# Redesigning a nanobody against the toxin RelE

The target was the bacterial addiction module toxin RelE: MSYKVITLSYFDKQAKRLVKKYPSLKQELISLIESLQNNPTQGVGIGNNCFKIRIAIASKGKGKRGGARIISHVHIDKEKVYLLSMYDKAEQENISDLQIKALLNLIH

The starting nanobody, numbered sequentially along its chain, was: QVQLVETGGGLVQPGGSLRLSCTASGFISSLFPTTWYRQAPGKQRELVAVINYSGTNINYTDSVRGRFTISRDNTKNMVYLQMNSLKPEDTAVYYCNVQGRSSWGQGTQVTVSS

In silico complex, binder last:
């Protein structure tokens, strides 16, 4: 039993920018995507079956606390994990509930 | 944005072979598992094969296991489906899809007929 990992175009755009800026994030993303298929509820729960996942940016040397954040949504019944947003914590401290709600409305 | 281009379809005799190719544009989409699906006229689209980015996790639907081989070349951002020992029941439009995307390409027609 494995989950399908799905991305929104909003996430894709953010991830492309961050990987271009911090190439080490590419391998972190590959690893996370593959692990989510078997362990979909990673990170800290933030409501609405959403989770905040911490990813290190090795080129910054700050570990996971100073790295990037990925917001996920887990749909257990459909066995899907949606990647909603990815941001650098240095550029954005958190994601608002309004932004999460807007992104969730793009899921069918 | 992700664009999916399937190529390599055609008309072949039973027992023949075809190699399908899939190019997925878009940097992030290339990191996700790629799946080949097929849809025969009047049928639901069905999964054929899946490969993850690293090529370490590959799976096939039972009806093609041992005859079809999925592979990828990440330096070219290409995913391939080698189809051997083709049967009339393999006739369908074949689609590649990156896991997690709802958009589909045009597909490529495979027709197996004597």
């Amino acid at each position: 039993m494995s989950y399908k990992v799905i991305t929104l175009s909003y996430f894709d755009k953010q991830a492309k920018r961050l990987v271009k800026k911090y190439p080490s994030l590419k391998q972190e993303l590959i690893s996370l995507i593959e692990s989510l298929q078997n362990n979909p509820t990673q990170g800290v729960g933030i409501g609405n079956n959403c989770f905040k996942i911490r990813i290190a940016i090795a080129s910054k040397g700050k570990g996971k606390r100073g790295g990037a954040r990925i917001i996920s949504h887990v749909h257990i019944d459909k066995e899907k994990v949606y990647l909603l947003s990815m941001y650098d914590k240095a550029e954005q401290e958190n994601i608002s509930d309004l932004q999460i709600k807007a992104l969730l409305n793009l899921i069918h | 944005q992700v664009q999916l281009v399937e190529t390599g379809g055609g008309l072949v005799q039973p027992g023949g072979s075809l190699r399908l190719s899939c190019t997925a544009s878009g940097f992030i989409s290339s990191l996700f598992p790629t799946t080949w699906y097929r849809q025969a006229p009047g049928k639901q689209r069905e999964l054929v094969a899946v490969i993850n980015y690293s090529g370490t996790n590959i799976n096939y639907t039972d009806s093609v296991r041992g005859r079809f081989t999925i592979s990828r070349d990440n330096t070219k951002n290409m995913v391939y489906l080698q189809m051997n020992s083709l049967k009339p029941e393999d006739t369908a439009v074949y689609y590649c899809n990156v896991q997690g995307r709802s958009s589909w390409g045009q597909g490529t027609q495979v027709t197996v007929s004597s």

Every structure and binding outcome here came from prediction, and none was measured.

## Design 1: asparagine 52 to histidine

We begin in the binder's CDR2, where changing asparagine 52 to histidine left predicted affinity essentially flat. Asn52 had only grazed the target's Glu34, and the larger ring rested against it, but the binder's Gln99 lost contact with target Lys4. Perhaps the two effects cancelled. The starting design remained the incumbent.

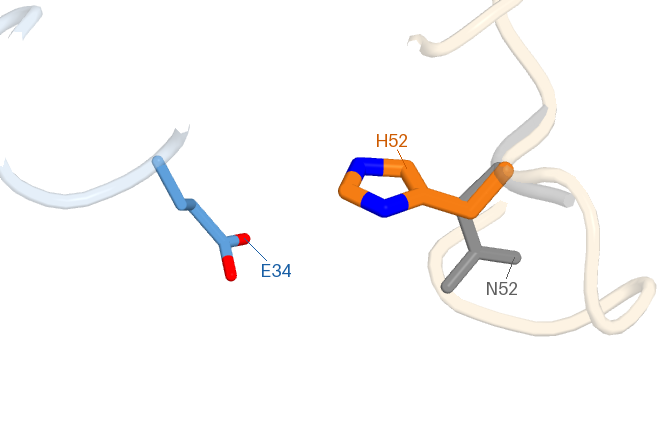
Asparagine 52 to histidine beside target Glu34, with the old binder laid onto the new pose, the old side chain gray, the new one orange and target residues blue. Only one of the repeated predictions is pictured each time, with dashes for its possible hydrogen bonds; the text counts only contacts that most of the models share.

## Design 2: phenylalanine 27 to tyrosine, asparagine 57 to glutamine

Following phenylalanine 27 to tyrosine in CDR1 and asparagine 57 to glutamine in CDR2, the binder was predicted to bind more strongly. The ring at 27 kept the target's helical Lys16 and Val19 and traded Lys26 for Lys20. Tyrosine plausibly suits lysines, offering a flat face to their carbon chains and a hydroxyl near their charged tips. Gln57 brushed target Glu34, Gln37 and Asn38, where Asn57 had made no steady contact.

Elsewhere, the binder's Ile28 reached target Leu29, its Phe32 reached Leu83, and its Gln99 hydrogen-bonded to the Val5 backbone. Neither substitution could be credited alone, and both entered the new incumbent.

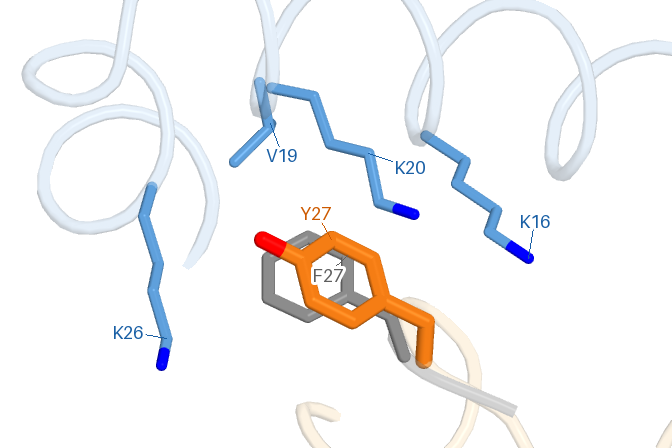
Phenylalanine 27 to tyrosine, with target Lys16, Val19, Lys20 and Lys26.

## Design 3: tyrosine 53 to serine

For tyrosine 53 to serine, in CDR2, the predicted verdict was strongly detrimental. Tyr53 had lain against Ile30 on a target helix, and with serine no reliable complex emerged. So small a side chain presumably left that hydrophobic surface uncovered. Tyr53 stayed.

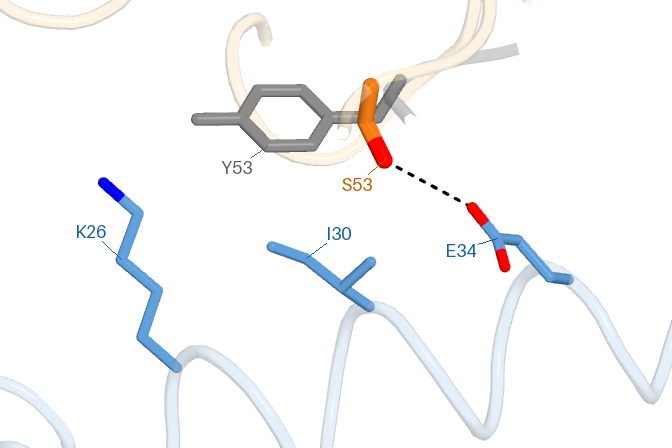
Tyrosine 53 to serine, with target Lys26, Ile30 and Glu34.

## Design 4: tyrosine 53 to asparagine

Changing tyrosine 53 to asparagine sent predicted affinity sharply down. Again the binder could not be placed with confidence. Asparagine is larger than serine but still polar, which suggested that target Ile30 needed the broad nonpolar face of the ring. The incumbent held.

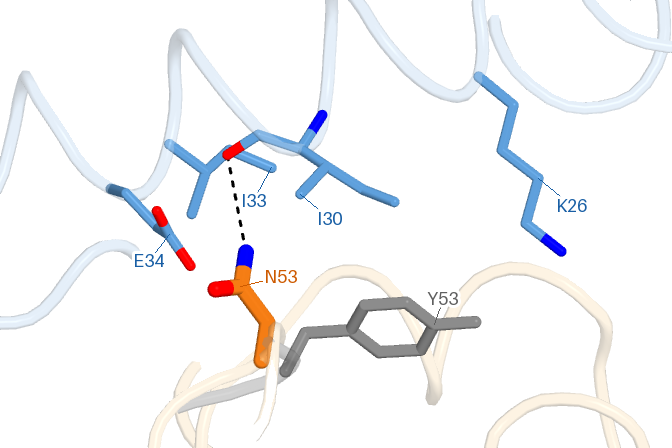
Tyrosine 53 to asparagine, with target Lys26, Ile30, Ile33 and Glu34.

## Design 5: glycine 100 to serine

After glycine 100 to serine, in CDR3, the binder was expected to bind more strongly. Gly100 had skimmed the target strand at Val5, Ile6 and Thr7, whereas Ser100 formed a backbone-to-backbone hydrogen bond with Thr7. Serine is less flexible and may have steadied the loop against the strand.

The gain came despite lost contacts between binder Tyr27 and target Lys20 and between binder Phe32 and target Leu83, and the loss of Gln99's bond to the target backbone. This design became the incumbent.

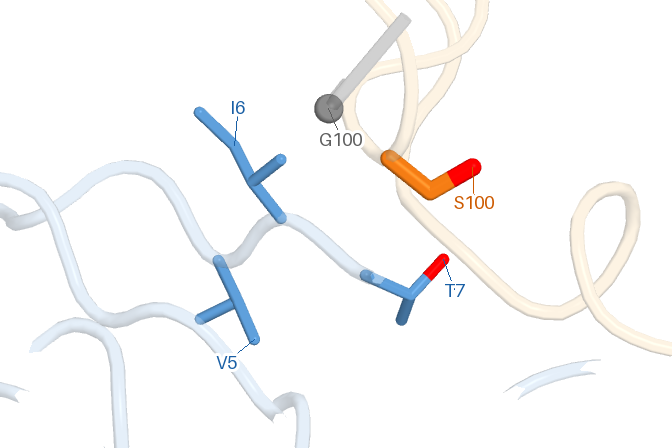
Glycine 100 to serine, with target Val5, Ile6 and Thr7.

## Design 6: isoleucine 28 to methionine, phenylalanine 32 to leucine

The CDR1 pair, isoleucine 28 to methionine and phenylalanine 32 to leucine, was judged detrimental to predicted binding. Ile28 had covered target Asp12, Ala15 and Lys16, while Met28 met Phe11 and Asp12. Phe32 had spanned target Val5, Thr7 and Ile33, while Leu32 kept only Ile33.

The binder's Ser100 also exchanged its backbone bond to Thr7 for contact with Ile6. New hydrogen bonds, from binder Ser54 to target Glu34 and binder Arg101 to target Thr7, apparently did not make up for the thinner packing. The pair was dropped, with the blame unassigned.

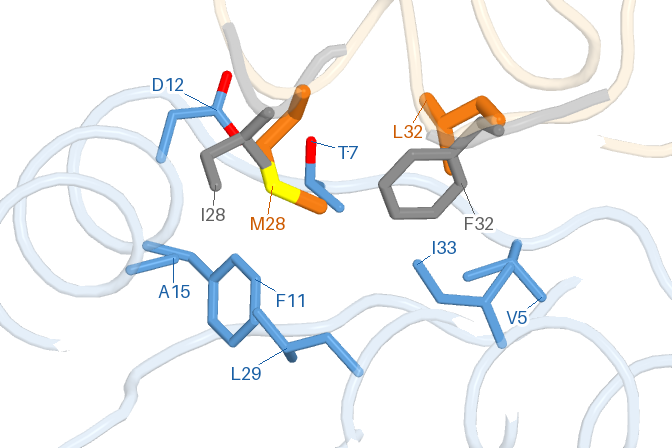
Isoleucine 28 to methionine and phenylalanine 32 to leucine, with target residues including Val5, Thr7, Phe11, Asp12 and Ile33.

## Design 7: arginine 101 to tyrosine

With arginine 101 to tyrosine, in CDR3, predicted affinity fell steeply. Arg101 had made a hydrogen bond to target Ser9 and a salt bridge to Asp12, and the variant had no dependable pose. The lost charge may have mattered here, or the rigid ring may have fitted poorly. The incumbent kept its arginine.

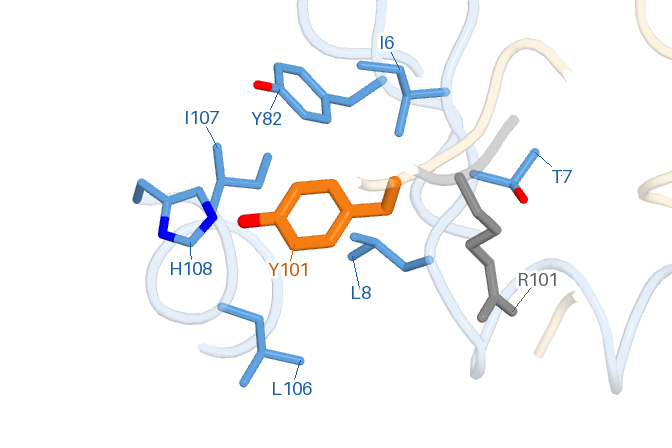
Arginine 101 to tyrosine, with target residues including Ile6, Thr7, Leu8 and Tyr82.

## Design 8: serine 29 to phenylalanine

Following serine 29 to phenylalanine, in CDR1, the binder was predicted to bind far more weakly. Its Ser29 had just touched target Asp12, and the variant found no convincing placement. A bulky hydrophobic ring may have been unwelcome beside that carboxylate, or may have disturbed the loop. It was not kept.

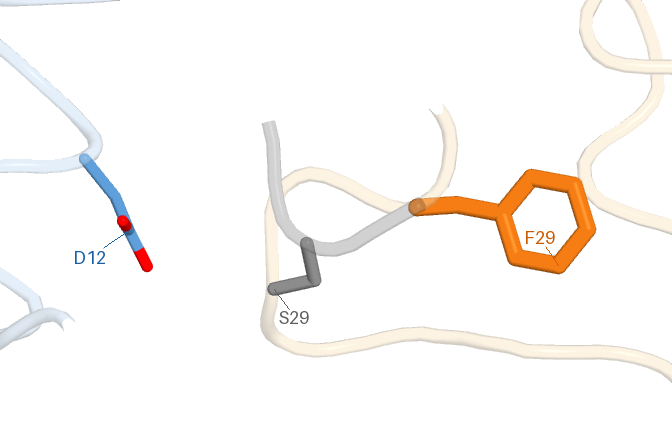
Serine 29 to phenylalanine, with target Asp12.

## Design 9: serine 100 to glycine, arginine 101 to tyrosine

Combining serine 100 to glycine with arginine 101 to tyrosine drew a strongly detrimental prediction. The binder gave up the residues that had bonded to target Thr7, Ser9 and Asp12, and its position became uncertain. Tyr101 had already done this alone, and a more flexible neighbor did not rescue it. The incumbent stood.

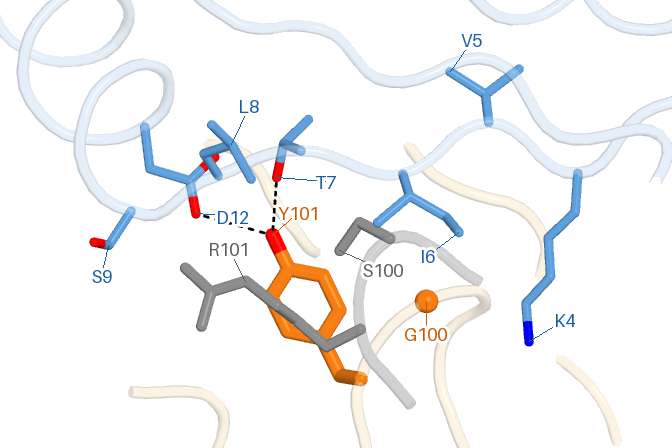
Serine 100 to glycine and arginine 101 to tyrosine, with target Lys4 through Ser9 and Asp12.

## Design 10: phenylalanine 32 to leucine, serine 100 to glycine, serine 102 to asparagine

With phenylalanine 32 to leucine, serine 100 to glycine and serine 102 to asparagine together, predicted affinity rose sharply. This time Leu32 kept the ring's contacts with target Val5, Thr7 and Ile33. Gly100 gave up the Thr7 backbone bond and lightly touched Ile6, while position 102 had no steady contact before or after.

Notice what moved elsewhere. The binder's Tyr27 regained target Lys20, its Ile28 reached Phe11 and its Gln57 hydrogen-bonded to Gln37, although its Leu31 left Lys26. The binder may have settled better as a whole, but no single substitution could claim the gain. All three passed into the new incumbent.

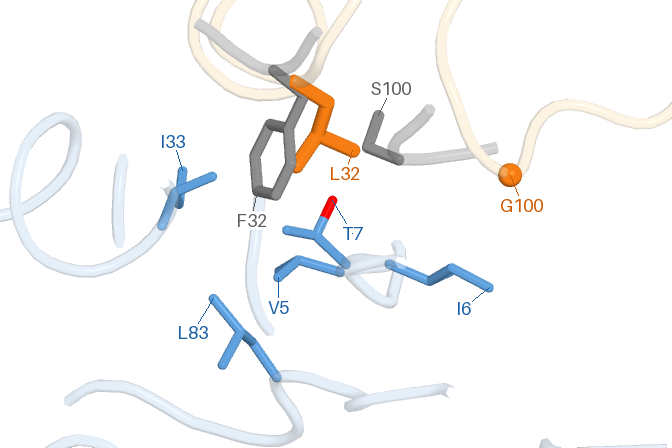
Phenylalanine 32 to leucine and serine 100 to glycine, with target Val5, Ile6, Thr7, Ile33 and Leu83.

## Design 11: isoleucine 28 to tyrosine, threonine 56 to asparagine

After isoleucine 28 to tyrosine and, in CDR2, threonine 56 to asparagine, modelled binding was far weaker. Ile28 had nestled among target Phe11, Asp12, Ala15 and Lys16, but Tyr28 merely grazed Asp12, and its neighbor Tyr27 lost Val19 and Lys20. Asn56 brushed target Glu34, where threonine had no steady contact, and binder Tyr53 gained a hydrogen bond to Lys26. The pattern suggested a ring too large for the site at 28, though it was not tested alone. Both were discarded.

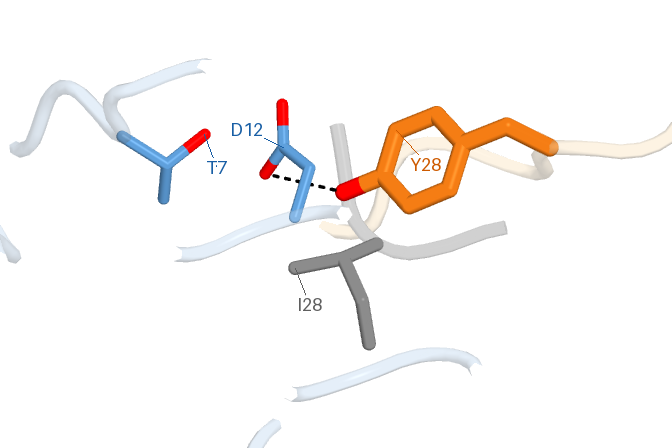
Isoleucine 28 to tyrosine near target Thr7 and Asp12, with the old binder laid onto the new pose.

## Design 12: isoleucine 28 to methionine, serine 29 to tyrosine, serine 54 to glycine

For isoleucine 28 to methionine, serine 29 to tyrosine and serine 54 to glycine, the computed verdict was heavily detrimental. No trustworthy pose remained. The design had altered the snug fit at 28, put another ring at 29, and removed the hydroxyl from Ser54, which had bonded to target Glu34 through both side chain and backbone. Any of these could have been responsible, and none was kept.

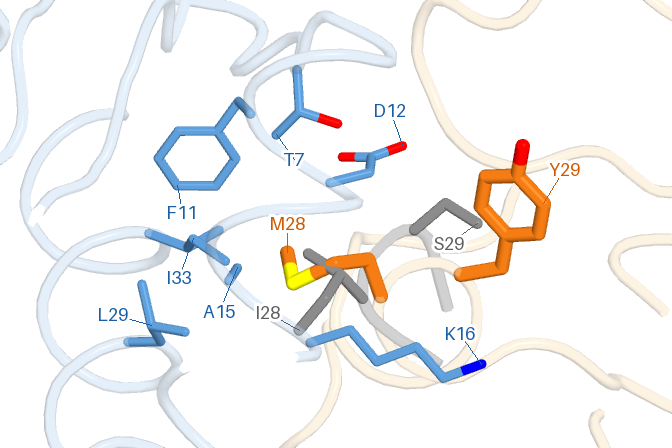
Isoleucine 28 to methionine and serine 29 to tyrosine, with target residues including Phe11, Asp12, Ala15 and Lys16.

## Design 13: serine 29 to asparagine, leucine 31 to valine

Changing serine 29 to asparagine and leucine 31 to valine, both in CDR1, lowered predicted affinity greatly. Asn29 lost serine's light contact with target Asp12. Leu31 had rested on target Leu29 and Ile30, while the shorter Val31 met Lys26 and Ile30. The binder's Tyr27 and Ile28 both left target Lys16, and Tyr27 left Lys20, so the loop seemed to have shifted. New hydrogen bonds from binder Arg101 to target Thr7 did not compensate, and the incumbent remained.

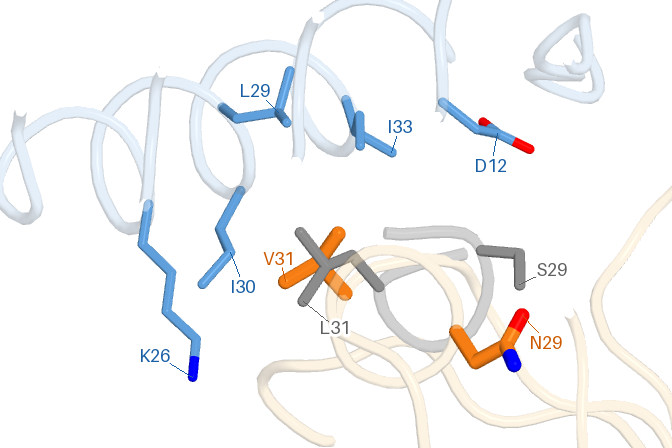
Serine 29 to asparagine and leucine 31 to valine, with target Asp12, Lys26, Leu29, Ile30 and Ile33.

## Design 14: isoleucine 28 to asparagine

Following isoleucine 28 to asparagine, the binder was expected to bind much more weakly, and it could not be positioned reliably. Here position 28 changed alone. Asparagine is near isoleucine in size, so the likely trouble was a polar amide facing target Phe11, Ala15 and the carbon chain of Lys16. Ile28 stayed.

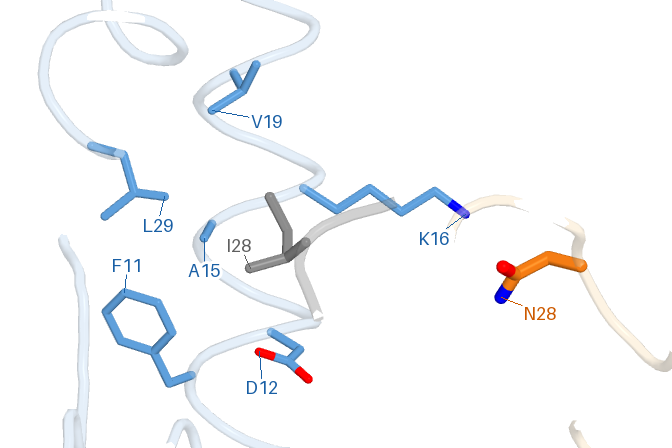
Isoleucine 28 to asparagine, with the variant laid onto the earlier design's pose near target Phe11, Asp12, Ala15, Lys16, Val19 and Leu29.

## Design 15: tyrosine 27 to arginine, serine 29 to aspartate, tyrosine 53 to leucine

The variant with tyrosine 27 to arginine, serine 29 to aspartate and tyrosine 53 to leucine was predicted to be severely detrimental. It gave no credible complex. On the earlier pose, Arg27 would have faced target Lys16 and Lys20, and Asp29 would have faced target Asp12, so repulsion was plausible at both. The ring over target Ile30 was also gone. These causes could not be separated, and the incumbent held.

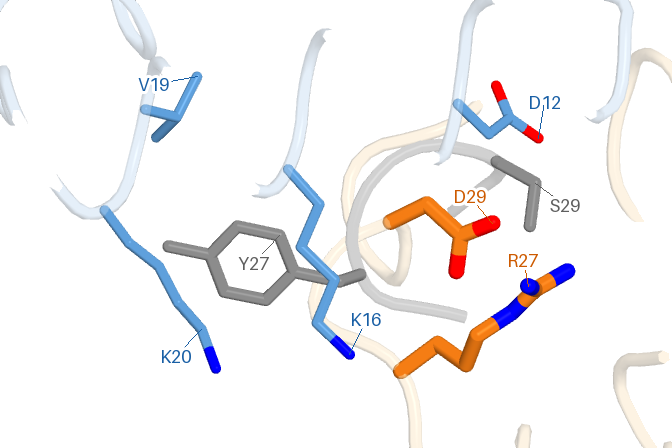
Tyrosine 27 to arginine and serine 29 to aspartate, with the variant laid onto the earlier design's pose near target Asp12, Lys16, Val19 and Lys20.

## Design 16: leucine 31 to valine, threonine 56 to aspartate

With leucine 31 to valine and threonine 56 to aspartate, predicted affinity dropped a long way. Val31 kept target Leu29 and Ile30 and even added Lys26 and Ile33. However, Asp56 brought a negative charge close to target Glu34, while binder Tyr27 lost Lys20 and binder Ile28 lost Phe11. Repulsion was a reasonable suspect, but Val31 had now appeared in two poor designs. Neither substitution was retained.

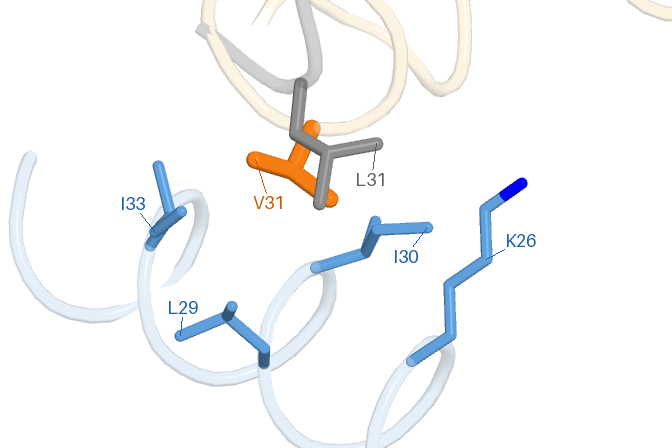
Leucine 31 to valine, with target Lys26, Leu29, Ile30 and Ile33.

## Design 17: arginine 101 to asparagine

After arginine 101 to asparagine, the binder was predicted to bind more strongly. In this incumbent Arg101 no longer had any steady target contact, and Asn101 made none either, so the contacts did not explain the gain. They did show that the earlier salt bridge to target Asp12 was dispensable in this setting. This design became the incumbent.

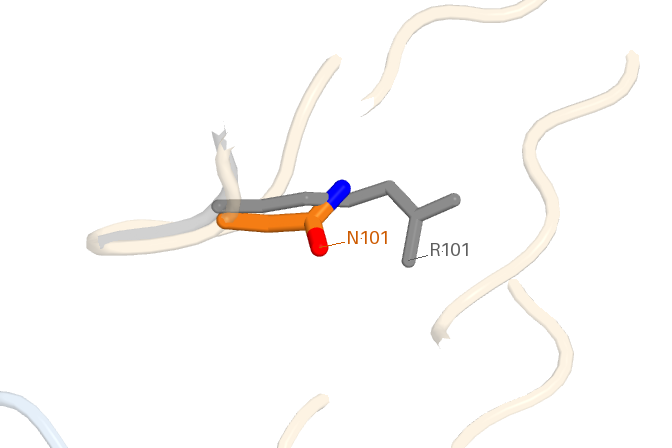
Arginine 101 to asparagine, with no target residue close enough to be drawn.

## Design 18: glycine 100 to leucine

For glycine 100 to leucine, the predicted verdict was strongly detrimental. Gly100 had skimmed target Ile6, whereas Leu100 made no steady contact. The binder's Tyr27 also lost target Lys20, and its Asn52 and Gln57 lost hydrogen bonds to Glu34 and Gln37. Since glycine and serine had both been accommodated, leucine's bulk probably nudged the binder out of place. Gly100 stayed.

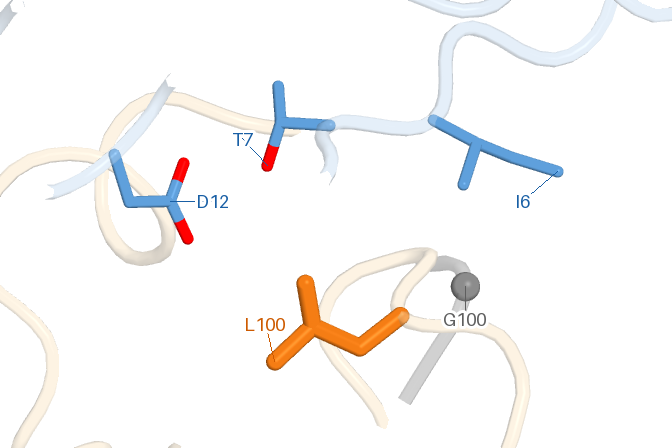
Glycine 100 to leucine, with target Ile6, Thr7 and Asp12.

## What this target wants from a binder

Design 17 was the best overall, with a confidently modelled interface and far better predicted binding than the start. It carried forward Tyr27, Leu32, Gln57, Asn101 and Asn102, with position 100 back at glycine.

Its sequence was: QVQLVETGGGLVQPGGSLRLSCTASGYISSLLPTTWYRQAPGKQRELVAVINYSGTQINYTDSVRGRFTISRDNTKNMVYLQMNSLKPEDTAVYYCNVQGNNSWGQGTQVTVSS

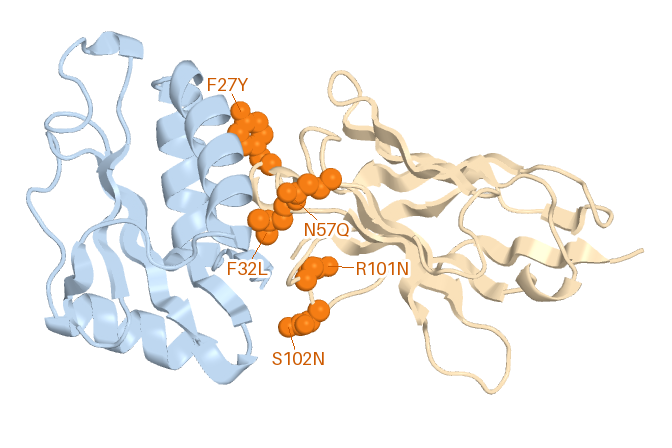
The final complex, with the target pale blue, the binder pale orange and side chains that differ from the start as orange spheres.

The predictions favored a largely hydrophobic CDR1. The binder's Tyr27 lay across target Lys16, Val19 and Lys20, and its branched Ile28 fitted among Phe11, Asp12, Ala15, Lys16 and Leu29. Its Leu31 covered target Leu29 and Ile30, and its Leu32 bridged the strand's Val5 and Thr7 to the helical Ile33.

In CDR2 they favored a ring at 53 over target Ile30, with neutral hydrogen-bonding residues around it: Asn52 and Ser54 for target Glu34, and Gln57 for Gln37. In CDR3, Gln99 met target Lys4 and the Val5 backbone, position 100 did best small, and asparagine suited 101 without steady contact.

Single substitutions argued against small polar residues at 53, asparagine at 28, phenylalanine at 29, leucine at 100 and tyrosine at 101. More tentatively, combined substitutions argued against methionine or tyrosine at 28, valine at 31, and like charges facing the target's Lys16, Lys20, Asp12 or Glu34. Throughout, the predictions tended to favor preserving the CDR1 packing over gaining a hydrogen bond elsewhere.